# Side-chain replacements in a minibinder against a Bradyrhizobium SLT domain protein

The binder covers a surface of hydrophobic helix faces and loops, dotted with arginines, on a transglycosylase SLT domain-containing protein from Bradyrhizobium.

Target: MILLATIALLNIAYQIIRKPTELFAVVGHALDREPAETWARYGPLFRKHSTAAITPELLAALAQVESSGNPVARTYWRWRWSLNPLAIYKPASSAVGLFQMTDPAFVEAARFCVRGNAVTQTGCGSPFLYIRAIPSHAIELASVYLDRQVALVLTLAGDVKPSAQQKQDLAAFIHLCGAGPAAAYARRKFVMIAGTRCGDHLVAGYVGGVNAMKRQFARLAADQDH

Starting binder, 86 residues: MTEAERDMRLLKRAYYEMKEEGVVDEDTRAVLLFMLSEFADAKPEAMMEYLAAMSVEDLEAFIRFALGLQNGDDEEVRSYVENRIP

A model of the two together, with the target as the first chain:
Amino acid sequence: MILLATIALLNIAYQIIRKPTELFAVVGHALDREPAETWARYGPLFRKHSTAAITPELLAALAQVESSGNPVARTYWRWRWSLNPLAIYKPASSAVGLFQMTDPAFVEAARFCVRGNAVTQTGCGSPFLYIRAIPSHAIELASVYLDRQVALVLTLAGDVKPSAQQKQDLAAFIHLCGAGPAAAYARRKFVMIAGTRCGDHLVAGYVGGVNAMKRQFARLAADQDH
Amino acid sequence: MTEAERDMRLLKRAYYEMKEEGVVDEDTRAVLLFMLSEFADAKPEAMMEYLAAMSVEDLEAFIRFALGLQNGDDEEVRSYVENRIP
């Protein structure tokens, strides 16, 4: 009686934690959010972890575009499209969370932190304490990554003098396409070449969508100040 | 300390970090459930050993916790994380 009851309870506990895949599919969609809810939930974190180049509204817009504000958004089902032998460089291989950061981007960003709205290495916690699903960690490290990549790309582009808007467009470009294509864009004085693609995305459409979403978050932020 | 014990302490740390940052209970439950599922997927033998070492009372409490994560019972989640994870 007691042994059978214990075995039954053990099996129940294990099944509950091992078989969440279908439940996560349903719950994951329930966590997709409208912009107003994303801003209400994460606005303070977007402000806390913003930088001069990477504004709170830009972070919110990217989170909305990438994950609909879902902290456990999954990309686990897409890791098998490549037949490349370098697939061993996709450890845990699921992009997860608000910004869908890859493992290499996350590991690199974890060497830094945001303090006083600036990227630094001083006073940061240990890199191994970052968990990509935790919203505050995801927001901080996305800001770190983008701020550093914008600075790198501007150095590679040479003698360019971007506006604040152009830096944010560059951040969105980097997030979609990587630093190389973004550097070319910056060298052309931020002239968008029609038909430019990264994967299945038209770059102009993506950057335009991010900018539309940034304007929506700017309105939400202004309304909140009442 | 076993691997499962270390993983559960990490889960407790995540709980308090999200609570301090004002993350709503829905998000907290989703993140904790995701972490627990990842631990079980990555180290199934360690997780089974951890559960098998529990008393019947502790195992029942764990089941209520796991169901609380799925069903939105914030009191069960809070009580377990705060009082039953060392």

All structures and effects on binding here are computed predictions, not measurements. Each mutant is built on the best design so far, called the template.

## E to H at position 17, L to W at position 67

Binder E17 hydrogen-bonds to target H137, and binder L67 rests on target I16. These replacements yield a binder predicted to grip about as firmly as the template, so neither is kept. The histidine bonds to target S136 and H137, while the tryptophan only grazes I16.

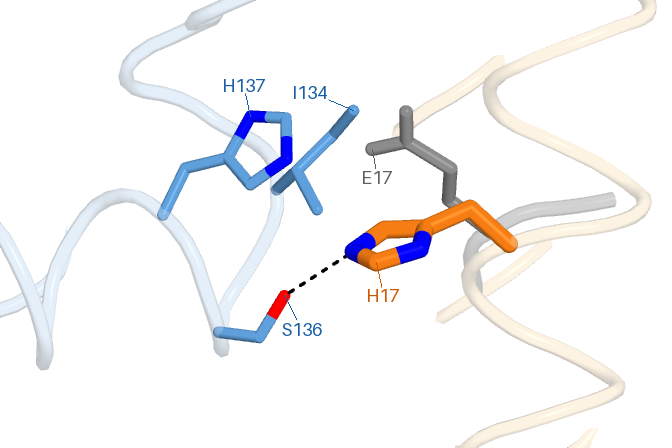
E to H at position 17, with the old side chain gray, the new one orange, and target I134, S136 and H137 blue. The close-ups each come from a single predicted structure, whose polar contacts are dashed; the description keeps to bonds found in a majority of the models.

## E to G at position 21, S to M at position 37

Binder E21 touches target S136, while binder S37 brushes target I17, P20 and F24. Carrying both replacements, the binder is expected to attach with similar firmness, and the template stays. Glycine makes no lasting contact, while methionine lies against target P20, T21 and F24, so a loss and a gain may cancel.

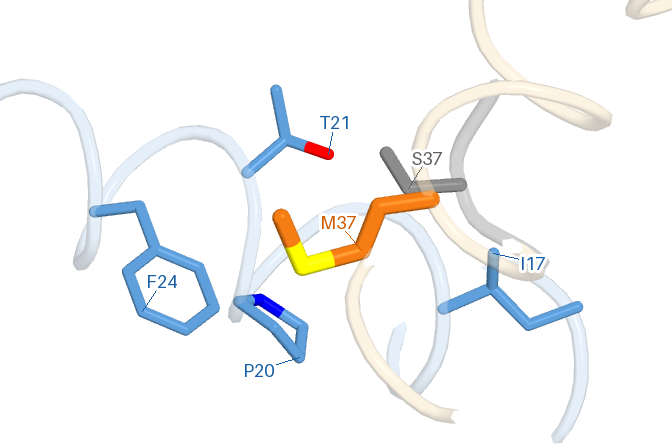
S to M at position 37, with target I17, P20, T21 and F24.

## D to W at position 27

Binder D27, in helix 2, forms salt bridges with target R33 and R41 and a hydrogen bond with target Y42. Tryptophan here shifts predicted binding very unfavorably and is dropped. The mutant cannot be placed reliably, probably because a bulky neutral ring cannot replace a carboxylate between two arginines.

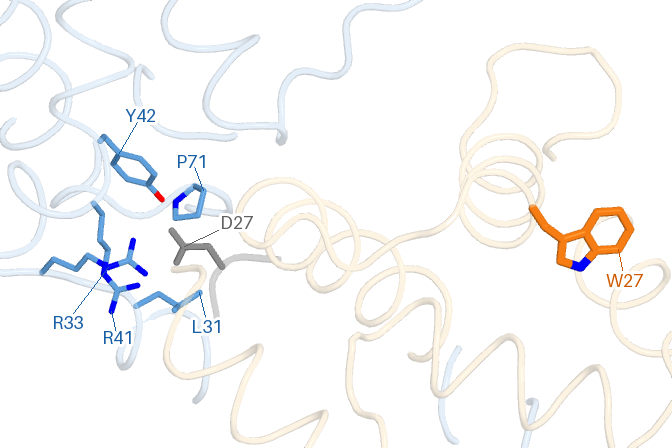
D to W at position 27, overlaid on the template's pose, with target R33, R41 and Y42.

## V to Y at position 24

Binder V24, in the loop after helix 1, leans on target R41. The predicted effect of tyrosine is much stronger binding, and this mutant becomes the template. Y24 still meets R41, binder D27 now nestles against that arginine too, and binder V31 gains target P71 and I134. The broad ring plausibly supports the arginine and settles the neighboring interface.

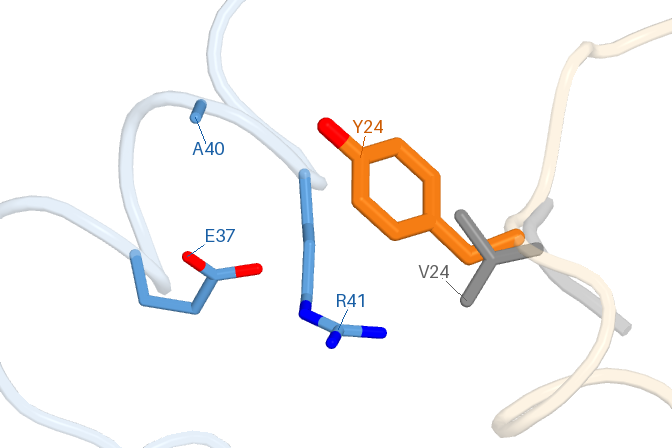
V to Y at position 24, with target E37, A40 and R41.

## S to F at position 37, Q to K at position 70

In this template, binder S37 touches target P20, and binder Q70 touches target L23. Modelled binding is essentially unaffected by the pair, which is set aside. Phenylalanine finds no partner beyond P20, and lysine trades the L23 contact for a hydrogen bond to the target's I16 backbone.

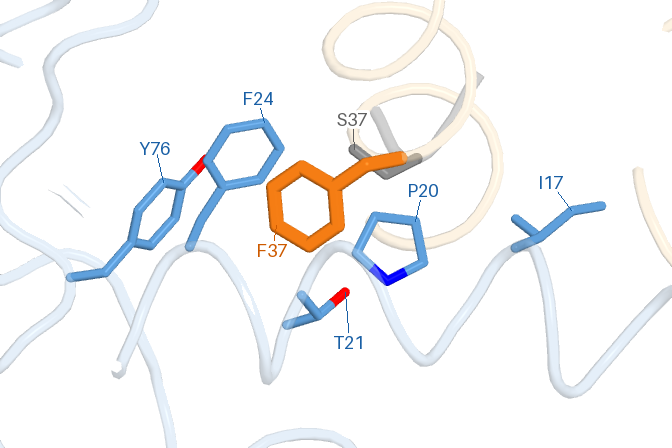
S to F at position 37, with target P20, T21 and F24.

## L to K at position 33, E to M at position 60

Binder L33 sits against target F24, and binder E60 against target L9. The replacements yield a computed grip much like the template's and are not kept. Lysine bonds to the backbone of target I16 and K19, perhaps offsetting lost hydrophobic contact, while methionine stays on L9.

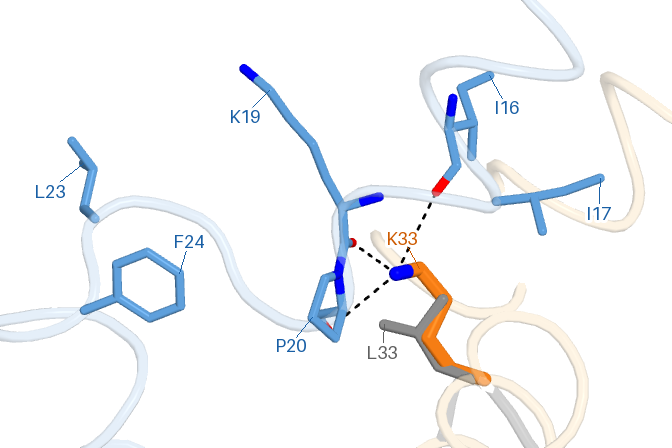
L to K at position 33, with target I16, K19 and F24.

## E to D at position 21, F to Y at position 62

Binder E21 now hydrogen-bonds to target S136, and binder F62, in helix 4, covers target A13 and I17. With both replacements, the binder is predicted to attach more firmly, so they join Y24 in the template. Aspartate moves to target L45, tyrosine keeps the old ring's partners, and binder M18 and V23 pick up target P135. Helix 1 may be better seated, but neither replacement can be credited alone.

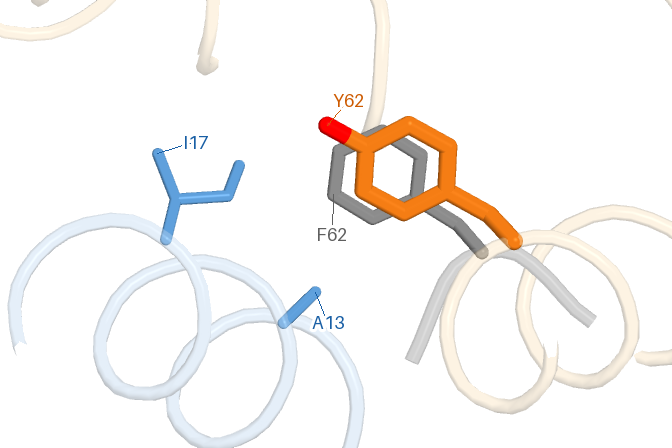
F to Y at position 62, with target A13 and I17.

## L to D at position 33, I to F at position 63

Binder L33 now contacts target P20, and binder I63 fits among target L9, I12 and A13. Placed in the template, the pair shifts computed binding sharply for the worse and is discarded. No dependable bound arrangement emerges. Charge beside a hydrophobic patch, crowding by the ring, or both could be responsible.

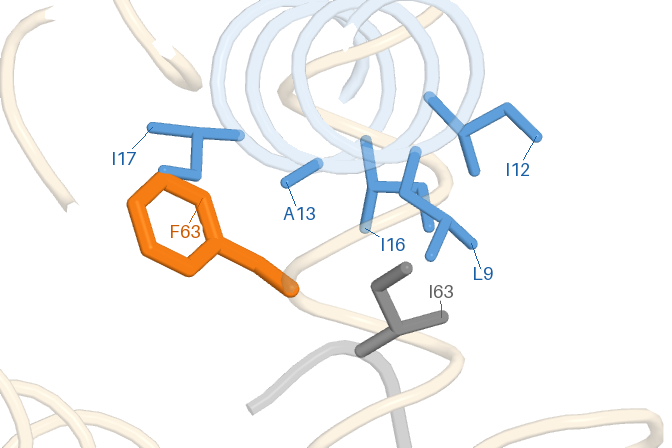
I to F at position 63, overlaid on the template's pose, with target L9, I12 and A13.

## E to F at position 26, S to M at position 37

Binder E26 forms salt bridges with target R33 and R41, and binder S37 now hydrogen-bonds to target T21. The expected effect is much weaker binding, so the template stands. Phenylalanine gives up both bridges to touch target L31, methionine meets target P20, L23 and F24, and binder D41 loses its bridge to target R18. Lost charge pairing is a likely contributor, though the replacements are not tested separately.

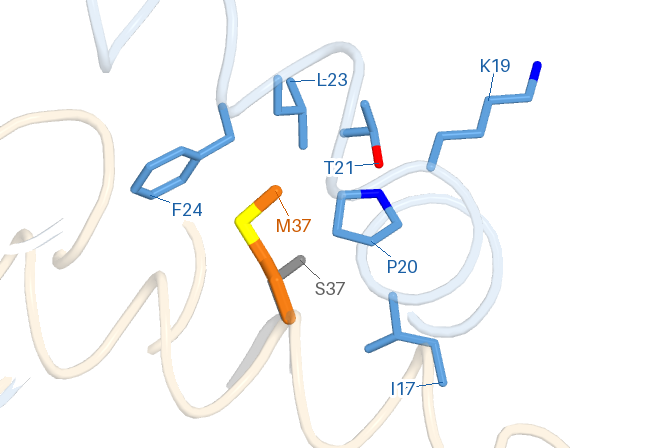
S to M at position 37, with target P20, T21, L23 and F24.

## E to W at position 26

Here binder E26, the partner of target R33 and R41, is replaced alone. Predicted binding suffers, and the tryptophan is dropped. Both the ring and binder A30 contact target L31, which apparently does not repay two lost salt bridges.

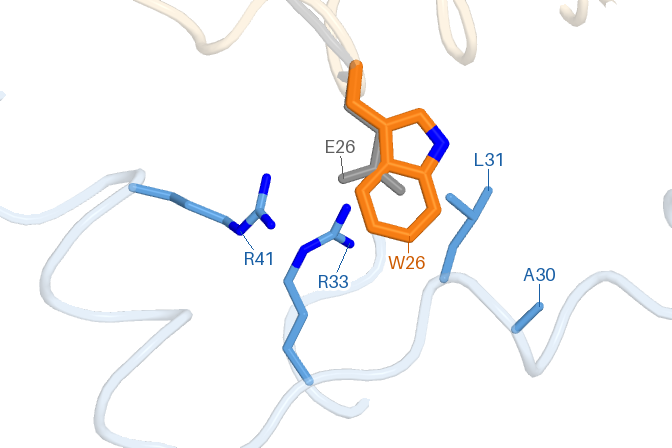
E to W at position 26, with target L31, R33 and R41.

## R to W at position 13, F to L at position 34

Binder R13 lies on target L129, and binder F34 reaches target F24, V72, R74, V96 and A133. This pair yields a binder modelled to hold about as firmly as the template, which stays. Tryptophan adds target I131 and H137, while leucine retains only F24 and V72. Broader coverage at one site may balance thinner coverage at the other.

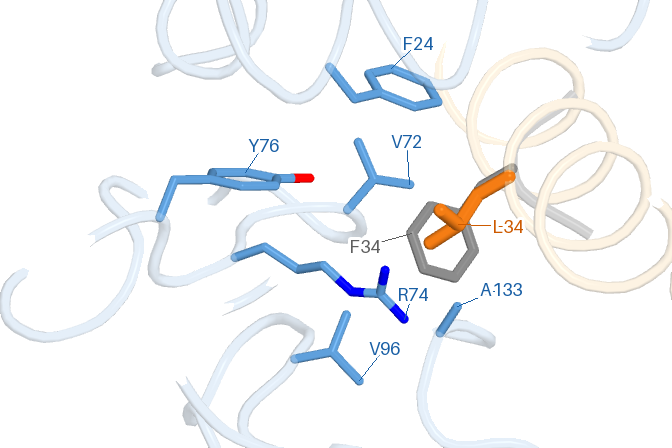
F to L at position 34, with target F24, V72, R74, V96 and A133.

## S to L at position 37, A to I at position 52

Binder S37 bonds to target T21, and binder A52, in helix 3, touches target L10. Carrying these replacements, the binder is expected to attach about equally well, and neither is retained. Leucine exchanges the hydrogen bond for target P20 and F24, possibly an even trade. Isoleucine, despite its size, has no consistent partner.

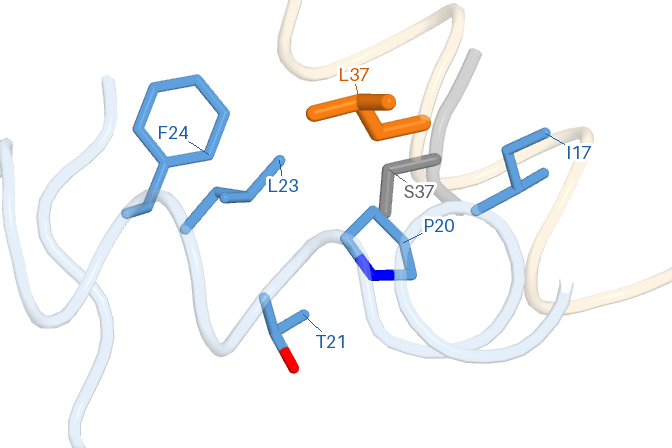
S to L at position 37, with target P20, T21 and F24.

## E to N at position 17

Binder E17, in helix 1, hydrogen-bonds to target H137. Asparagine causes a large unfavorable shift in predicted binding and is rejected. The bond to H137 survives, although binder F34 loses target F24 and R74, and binder I63 loses target I12. The local contacts do not explain the drop, and lost charge is a doubtful cause, since histidine is tolerated in an earlier pair.

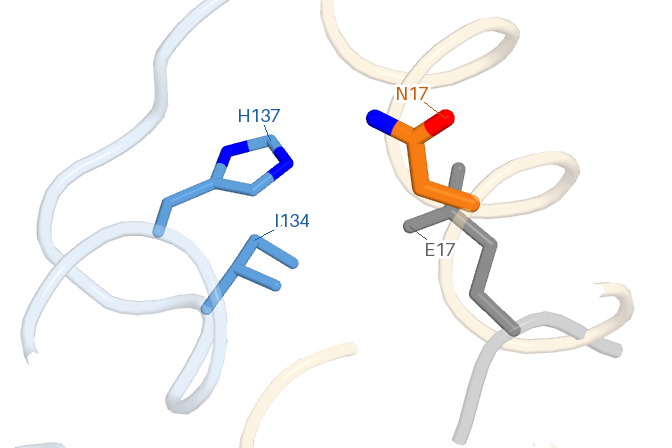
E to N at position 17, with target I134 and H137.

## D to W at position 27, on the current template

Binder D27 still engages target R33, R41 and Y42, now with binder Y24 also on R41. The computed effect of tryptophan is again far weaker binding, and the template is unchanged. The mutant has no trustworthy placement, suggesting that the retained replacements cannot compensate for this polar network.

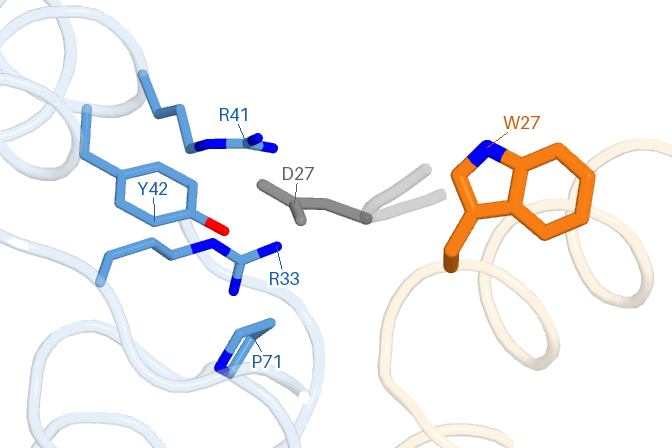
D to W at position 27, overlaid on the template's pose, with target R33, R41, Y42 and P71.

## E to Y at position 17, S to I at position 37

Binder E17 and S37 hydrogen-bond to target H137 and T21, respectively. With both replaced, predicted binding suffers badly, and neither is kept. The modelled complex is too uncertain to read contacts from. Either larger side chain might fit poorly.

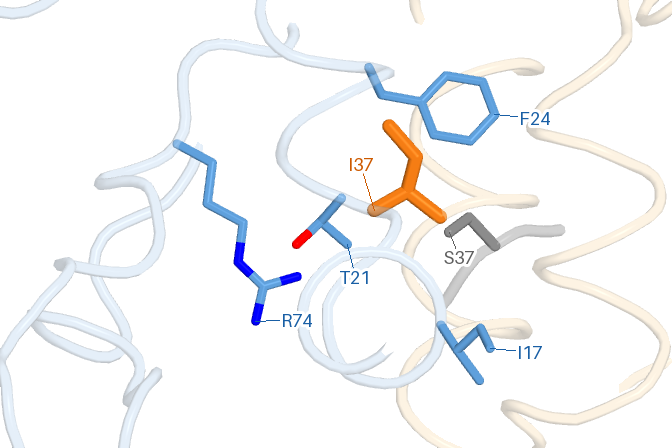
S to I at position 37, overlaid on the template's pose, with target I17, T21, F24 and R74.

## What this target wants from a binder

The best design, predicted to bind far better than the start, carries E to D at position 21, V to Y at position 24 and F to Y at position 62.

Final binder: MTEAERDMRLLKRAYYEMKEDGVYDEDTRAVLLFMLSEFADAKPEAMMEYLAAMSVEDLEAYIRFALGLQNGDDEEVRSYVENRIP

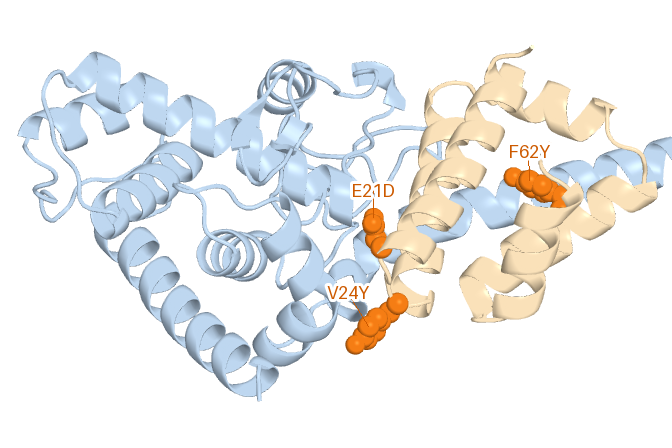
The final complex, with the target pale blue, the binder pale orange, and side chains that differ from the start as orange spheres.

Most clearly, the predictions favor acidic side chains at binder positions 26 and 27, facing target R33 and R41, with tyrosine at position 24 against R41. Binder D21 and Y62 are favored as a pair, and glutamate remains the safest choice at position 17.

The favored design also keeps hydrophobic binder residues V31, F34 and M35 on the target's loops, and L59, Y62, I63 and L67 along its first helix. Position 37 accepts several side chains in some pairs, without a predicted gain.

The predictions argue against aromatic rings at positions 26 and 27 and asparagine at 17. They also disfavor two combinations: aspartate at 33 with phenylalanine at 63, and tyrosine at 17 with isoleucine at 37.